# A helical minibinder against an Ophiocordyceps protein

The starting design is a helical binder of 86 residues, set against a thioesterase domain-containing protein from Ophiocordyceps, or possibly one domain of it. All structures and outcomes here are a structural model's predictions, plausible but untested by experiment.

Target sequence: MATASSAVRFIGPLTVKPPLTGVIQIHLHVNPGSSNIMRGIVKRVTADRIVLNLAAHARDGAANDAAIAYLALVSRIQRPRFRLRCGHRCRDKTFEVAGIRLEEGPKLAQHILDRFMRASKKKKKKS

Starting design: NKLKKKKGDEYSDEYIDEFFKELEKVLRKKLKKLPKKEIAKLVKRVKDKVVNEGYSLPRALEMVYNKLAEMGYGDEVYDALIEMLN

Here is the predicted structure of the unmutated complex.
Amino acid sequence: MATASSAVRFIGPLTVKPPLTGVIQIHLHVNPGSSNIMRGIVKRVTADRIVLNLAAHARDGAANDAAIAYLALVSRIQRPRFRLRCGHRCRDKTFEVAGIRLEEGPKLAQHILDRFMRASKKKKKKS
Amino acid sequence: NKLKKKKGDEYSDEYIDEFFKELEKVLRKKLKKLPKKEIAKLVKRVKDKVVNEGYSLPRALEMVYNKLAEMGYGDEVYDALIEMLN
């Protein structure tokens, strides 16, 4: 069965002339004020959002910048590819990656989702 | 500046030192083909940007990833950084 999360979605095509492209949207919920940034940054992936724990980057631009950095790191997509579509001053944020070919879109969206799910897994066993 | 505590998103010098010690540790674990000195040099360069140029710790991780991926170690550095973040 496919993953039942819409936190990362391909939307397309959005162009009418070849090459047909669309966008990948990544839906975040950002918790500011975390005191530890080495562990637990990706808290979980819910049915419709990736929950990030951000350190003391609670101010407007700083929270967005930190979110992009972790998006880039976990998704393995470089920072310049991201645009903040909505949520500039909200905890619920949507980032976009444009120019995604129609034939690549769904697979890339699933790969990105899988990477966030992997990053959200907690180490429960300790010796 | 020195002790920046409890002023929004500032971390102590000791926390920053521990962060970069842990970063170097995970990189050495996963990037065995890269000499320890090259890893230490990269980590020091990125740490200097955090300390002296005001870069955030998330940006530091991004910079390390981008540099090592450019050198052909993309999978290894990715595994290292995900391990650090878990």

The binder's Y11, Y15 and F19 lie along the target loop from S34 to M38. Its fourth and fifth helices cover the target helix bearing Y70, L73 and V74. Around this hydrophobic patch, binder E62, D75 and D79 form salt bridges with target R79, R76 and R118, respectively.

Each variant is made from, and compared with, the template, meaning the best design so far. Edits are always to the binder.

## The target helix and its surroundings

Y78→F removes the hydroxyl from a tyrosine that hydrogen-bonds to the backbone of target V74 and rests against V74, R76 and R115. The edit is predicted to destabilize the complex. Phenylalanine still finds target L73, V74 and R118, but this packing apparently cannot replace the hydrogen bond.

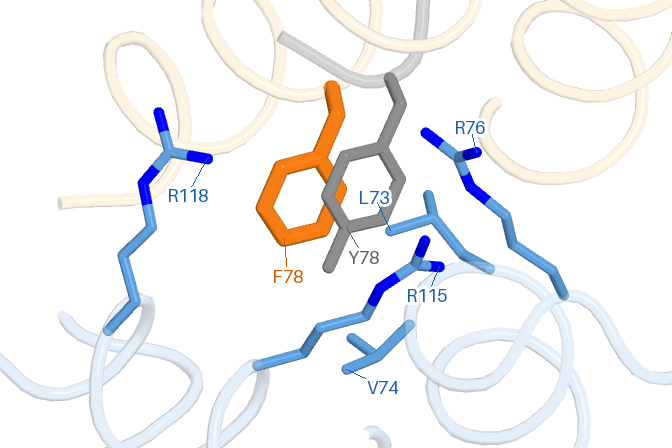
Y78→F beside target V74, R76 and R115, with the old side chain gray, the new one orange and target residues blue. Dashes in these pictures mark polar contacts in a single prediction; the text goes by what most predictions agree on, which may be fewer bonds.

R59→P replaces an arginine that pairs with target D65 but also lies against the positive R79. By the model, binding is about as likely as before, and the template stays. Proline only grazes target A69 and R79; relief from repulsion may offset the lost salt bridge.

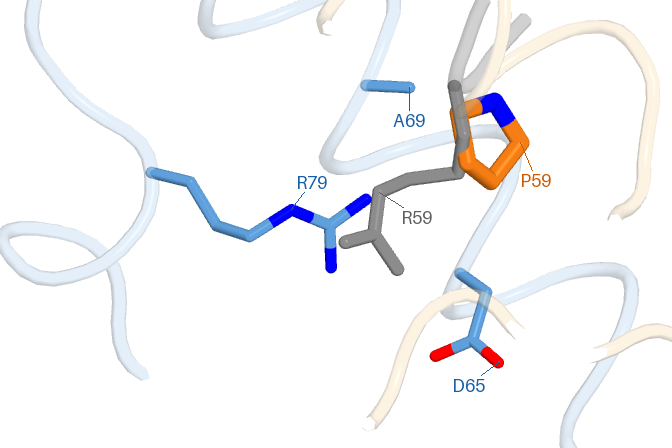
R59→P with target D65, A69 and R79.

E62→R/M84→Y changes a glutamate that touches target A72 and pairs with R79, along with a methionine resting on target M38. This variant is far less likely to bind, and the model cannot place it reliably. Turning a positive charge toward target R79 is a plausible cause, though the tyrosine may contribute.

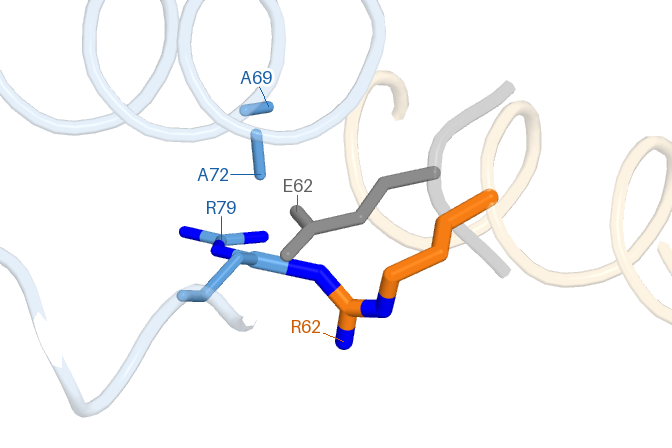
E62→R with target A69, A72 and R79.

E83→P alters a fifth-helix residue with no lasting target contact. The predicted complex is less stable. Proline makes no steady contact either, but the binder shifts, parting its L81 from target L73 and its M84 from target M38. Lacking a backbone amide hydrogen, proline probably disturbs this helix.

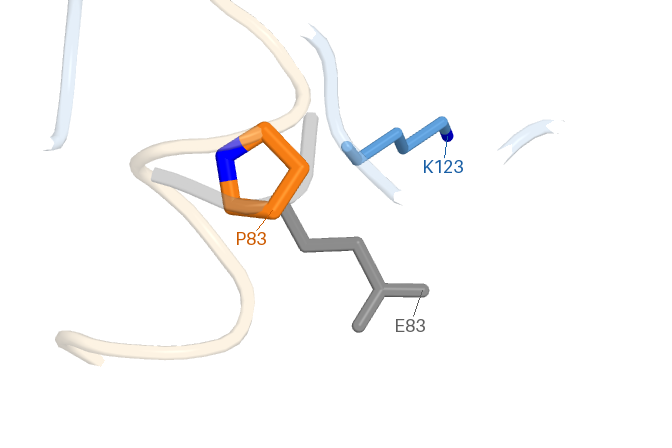
E83→P with target K123.

L57→W/E83→I enlarges a leucine lying on target I37 and makes the noncontacting position 83 hydrophobic. Together they are predicted to destabilize the complex greatly. No dependable arrangement emerges, so contacts cannot explain the result, although tryptophan may be too bulky here.

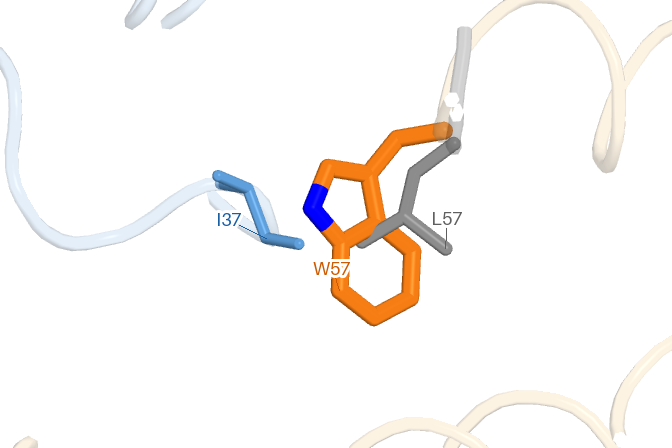
L57→W with target I37.

E83→N puts a neutral amide in place of the same unpartnered glutamate. The model finds this variant more likely to bind, and it becomes the template. N83 also stays off the target, yet the binder resettles: its R59 meets target A69 and its Y78 hydrogen-bonds to target H111, while its F19 leaves the target loop. The benefit seems indirect.

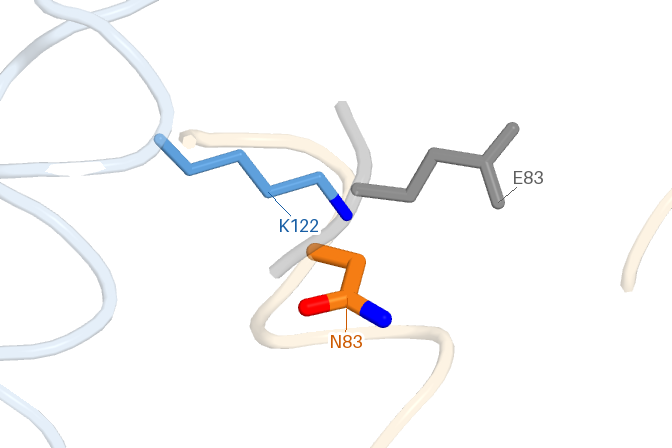
E83→N with target K122.

L57→Q/G74→E/L85→V edits scattered sites. In this template L57 has no steady partner, G74 bonds through its backbone to target R76, and L85 lies on target Y70 and shares a backbone hydrogen bond with target I41. The combination is predicted to destabilize the complex. Q57 bonds to the backbone of target M38 and V85 keeps target Y70, but the former backbone bonds vanish, as does the link from binder Y78 to target H111. These losses probably outweigh the gains, with no single edit clearly responsible.

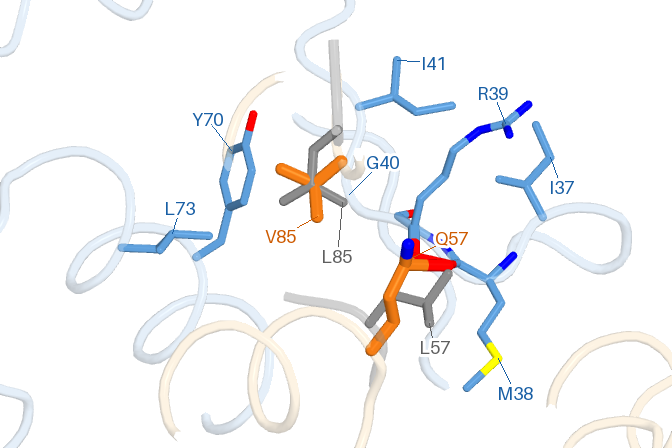
L85→V and L57→Q with target M38, I41 and Y70.

## The target loop and the flanking contacts

D9→N/I82→L neutralizes an aspartate without a steady partner and reshapes a side chain lying on target L73 and R115. The pair is predicted to stabilize the complex and is carried forward. L82 adds target V74 to those contacts, while N9 brushes target A55 to H57. Leucine may fit the patch better and favors helices more than isoleucine, but either edit could supply the gain.

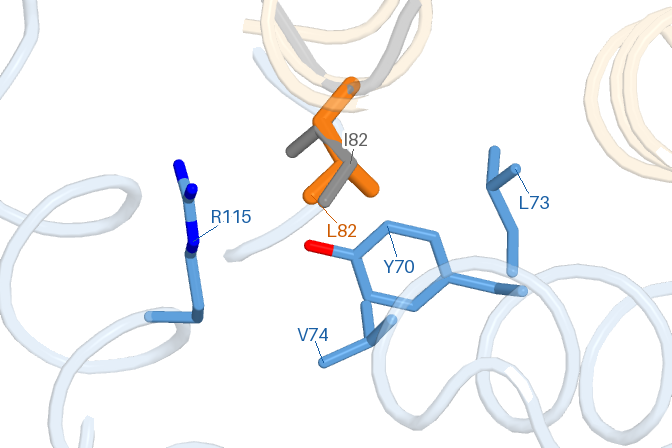
I82→L with target L73, V74 and R115.

In G8→E/Y15→G/F19→L, the old G8 shares a backbone hydrogen bond with target H57, Y15 leans on target I37, and F19 has no steady contact. By the model, the variant is more likely to bind, making it the new template. Positions 8 and 15 disengage, but L19 settles against target I37 and R39. Binder I16 also reaches target I37, and binder E22 forms a salt bridge with target R39. Removing the aromatic rings may let the second helix sit more snugly along the loop.

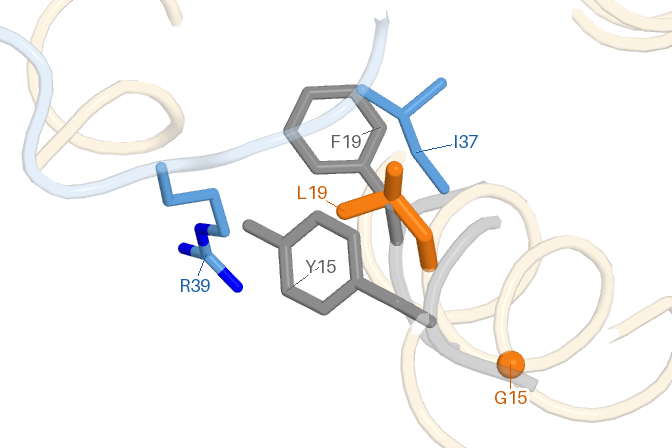
F19→L and Y15→G with target I37 and R39.

Y11→I/L61→M/N86→H changes a tyrosine on target S35 and I37, a leucine just reaching target L73, and the terminal asparagine on target K122. Predicted stability falls. H86 hydrogen-bonds to target Y70 and M61 remains marginal, while I11 moves to target M38 and binder I16 and L19 lose their hold on the loop. That loosening may explain the decline.

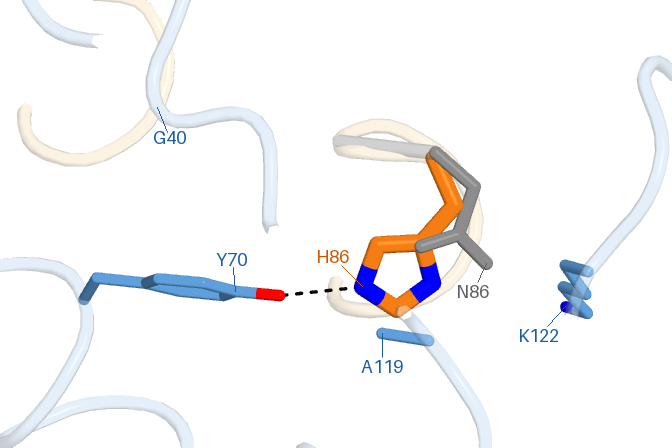
N86→H with target Y70, A119 and K122.

Y78→F returns in a template where the tyrosine hydrogen-bonds to target H111 as well as the V74 backbone. Again the variant is less likely to bind, by the model. F78 rests on target R76 and R115 without those bonds, and binder D79 loses its salt bridge, here with target R115. The same result in different templates suggests that the hydroxyl itself matters.

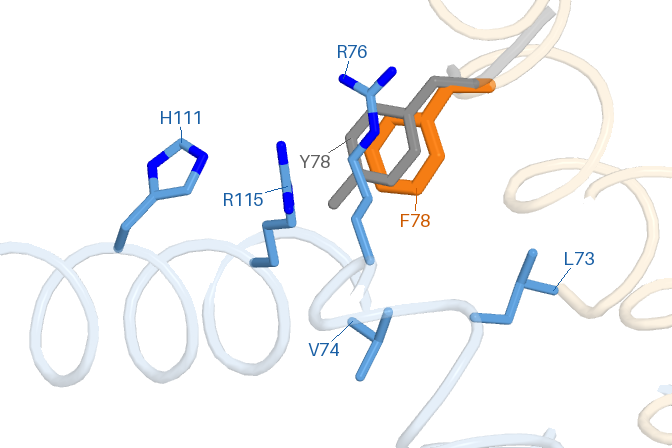
Y78→F with target V74, R76, H111 and R115.

E22→S/Y55→F/L82→Y replaces the acid paired with target R39, a tyrosine whose backbone bonds to target N36, and the leucine on target L73 and V74. The model predicts a large destabilization. Neither S22 nor F55 holds the target, although Y82 bonds to the backbone of target R115 and A119. Lost loop contacts, including the salt bridge, are a likely cause, but the edits cannot be separated.

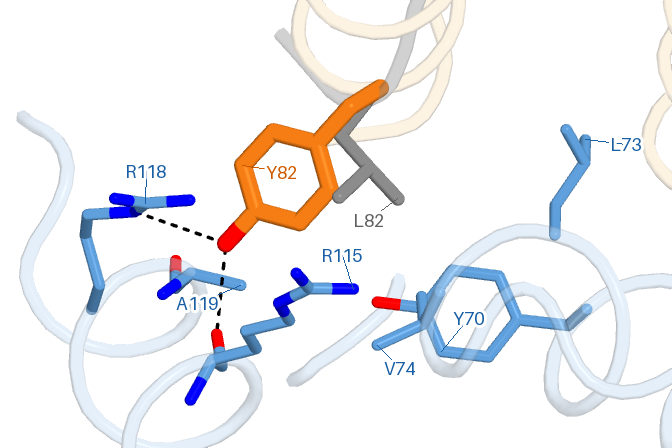
L82→Y with target L73, V74, R115 and A119.

Y11→L exchanges the ring lying on target S35 and I37 for a smaller, aliphatic group. Binding becomes less likely in the model. Like isoleucine before it, leucine turns to target M38, and binder L19 and L57 come off target I37. The tyrosine seems to help keep its neighbors aligned with the loop.

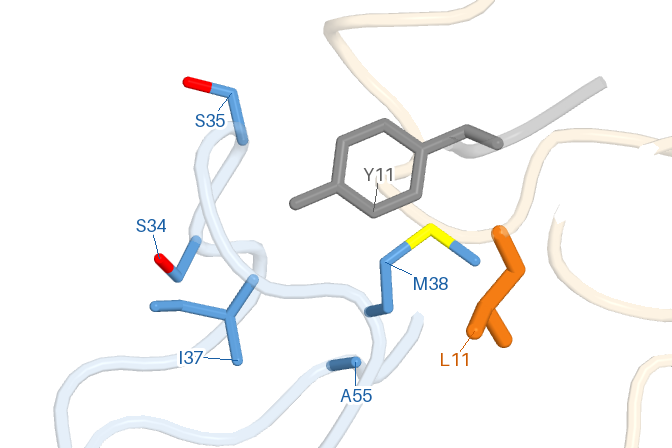
Y11→L with target S35, I37 and M38.

## The charged rim and the binder's C-terminus

Y11→Q/E22→K/D75→W replaces that same ring and the acids paired with target R39 and R76. This variant is far less likely to bind, by the model, and its placement is uncertain. Losing the acids and bringing lysine toward an arginine probably compounds the loss of the tyrosine.

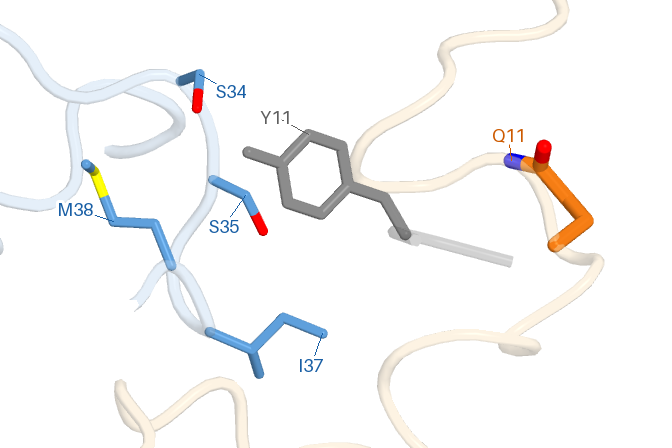
Y11→Q, overlaid on the earlier design's pose, with target S35, I37 and M38.

S56→I/Y78→E/N86→D alters a serine that skims target N36 and A66, the tyrosine bonded to target V74 and H111, and the asparagine on target K122. The set is predicted to destabilize the complex severely, leaving no trustworthy geometry to inspect. Given the phenylalanine results, losing Y78 is the leading suspect, though the other edits may add to the harm.

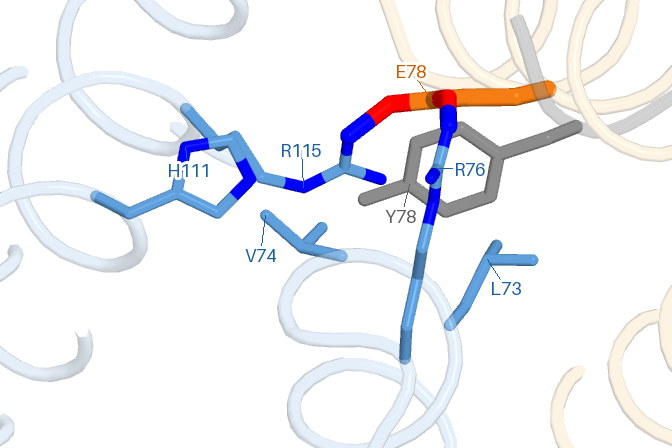
Y78→E with target V74, R76 and H111.

N86→F swaps the small polar residue on target K122 for an aromatic one. The edit is predicted to destabilize the complex. F86 nestles against target Y70, V74 and A119, but the binder shifts, and its I16 and L19 leave target I37. Extra packing at the terminus apparently costs contact along the loop.

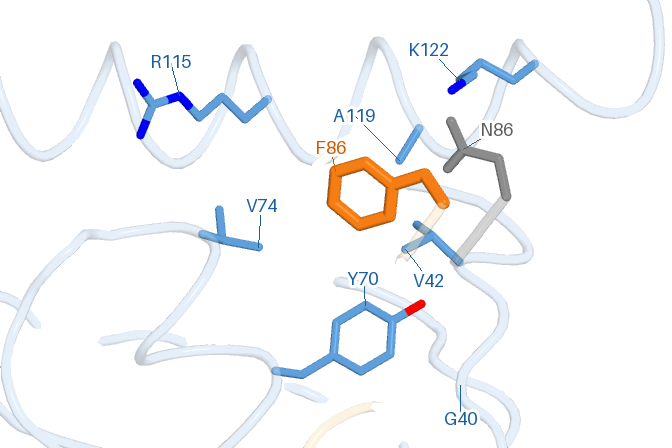
N86→F with target Y70, V74, A119 and K122.

## The interface as a whole

The best design carries G8→E/D9→N/Y15→G/F19→L/I82→L/E83→N and, by the model, is far more likely to bind than the starting design.

Final design: NKLKKKKENEYSDEGIDELFKELEKVLRKKLKKLPKKEIAKLVKRVKDKVVNEGYSLPRALEMVYNKLAEMGYGDEVYDALLNMLN

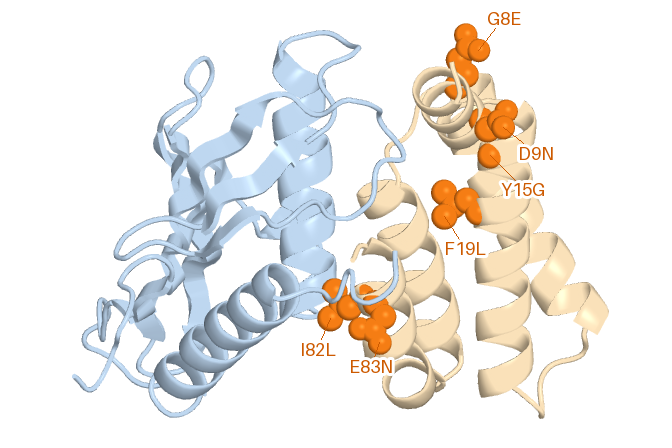
The final complex, with the target pale blue, the binder pale orange and side chains that differ from the start as orange spheres.

The predictions favor a binder that holds the target's loop and helix at once. At the loop, they favor tyrosine at binder position 11 and aliphatic side chains at 16, 19 and 57 around target I37. At the helix, they favor tyrosine at binder position 78, bonding to target V74 and H111, and leucine at 82 over target L73 and V74, though that leucine is never tested alone. Acids at binder positions 22, 62, 75 and 79 complement target R39, R79, R76 and R115, and asparagine suits position 83 without a steady contact of its own.

The changes to avoid, by these predictions, are removing the hydroxyl of binder Y78, trading Y11 for an aliphatic residue, and placing proline at 83 or phenylalanine at 86. Positive charges in place of the acids also look unfavorable, although they appear only alongside other edits. A new local contact tends not to pay when it pulls the binder off the target loop.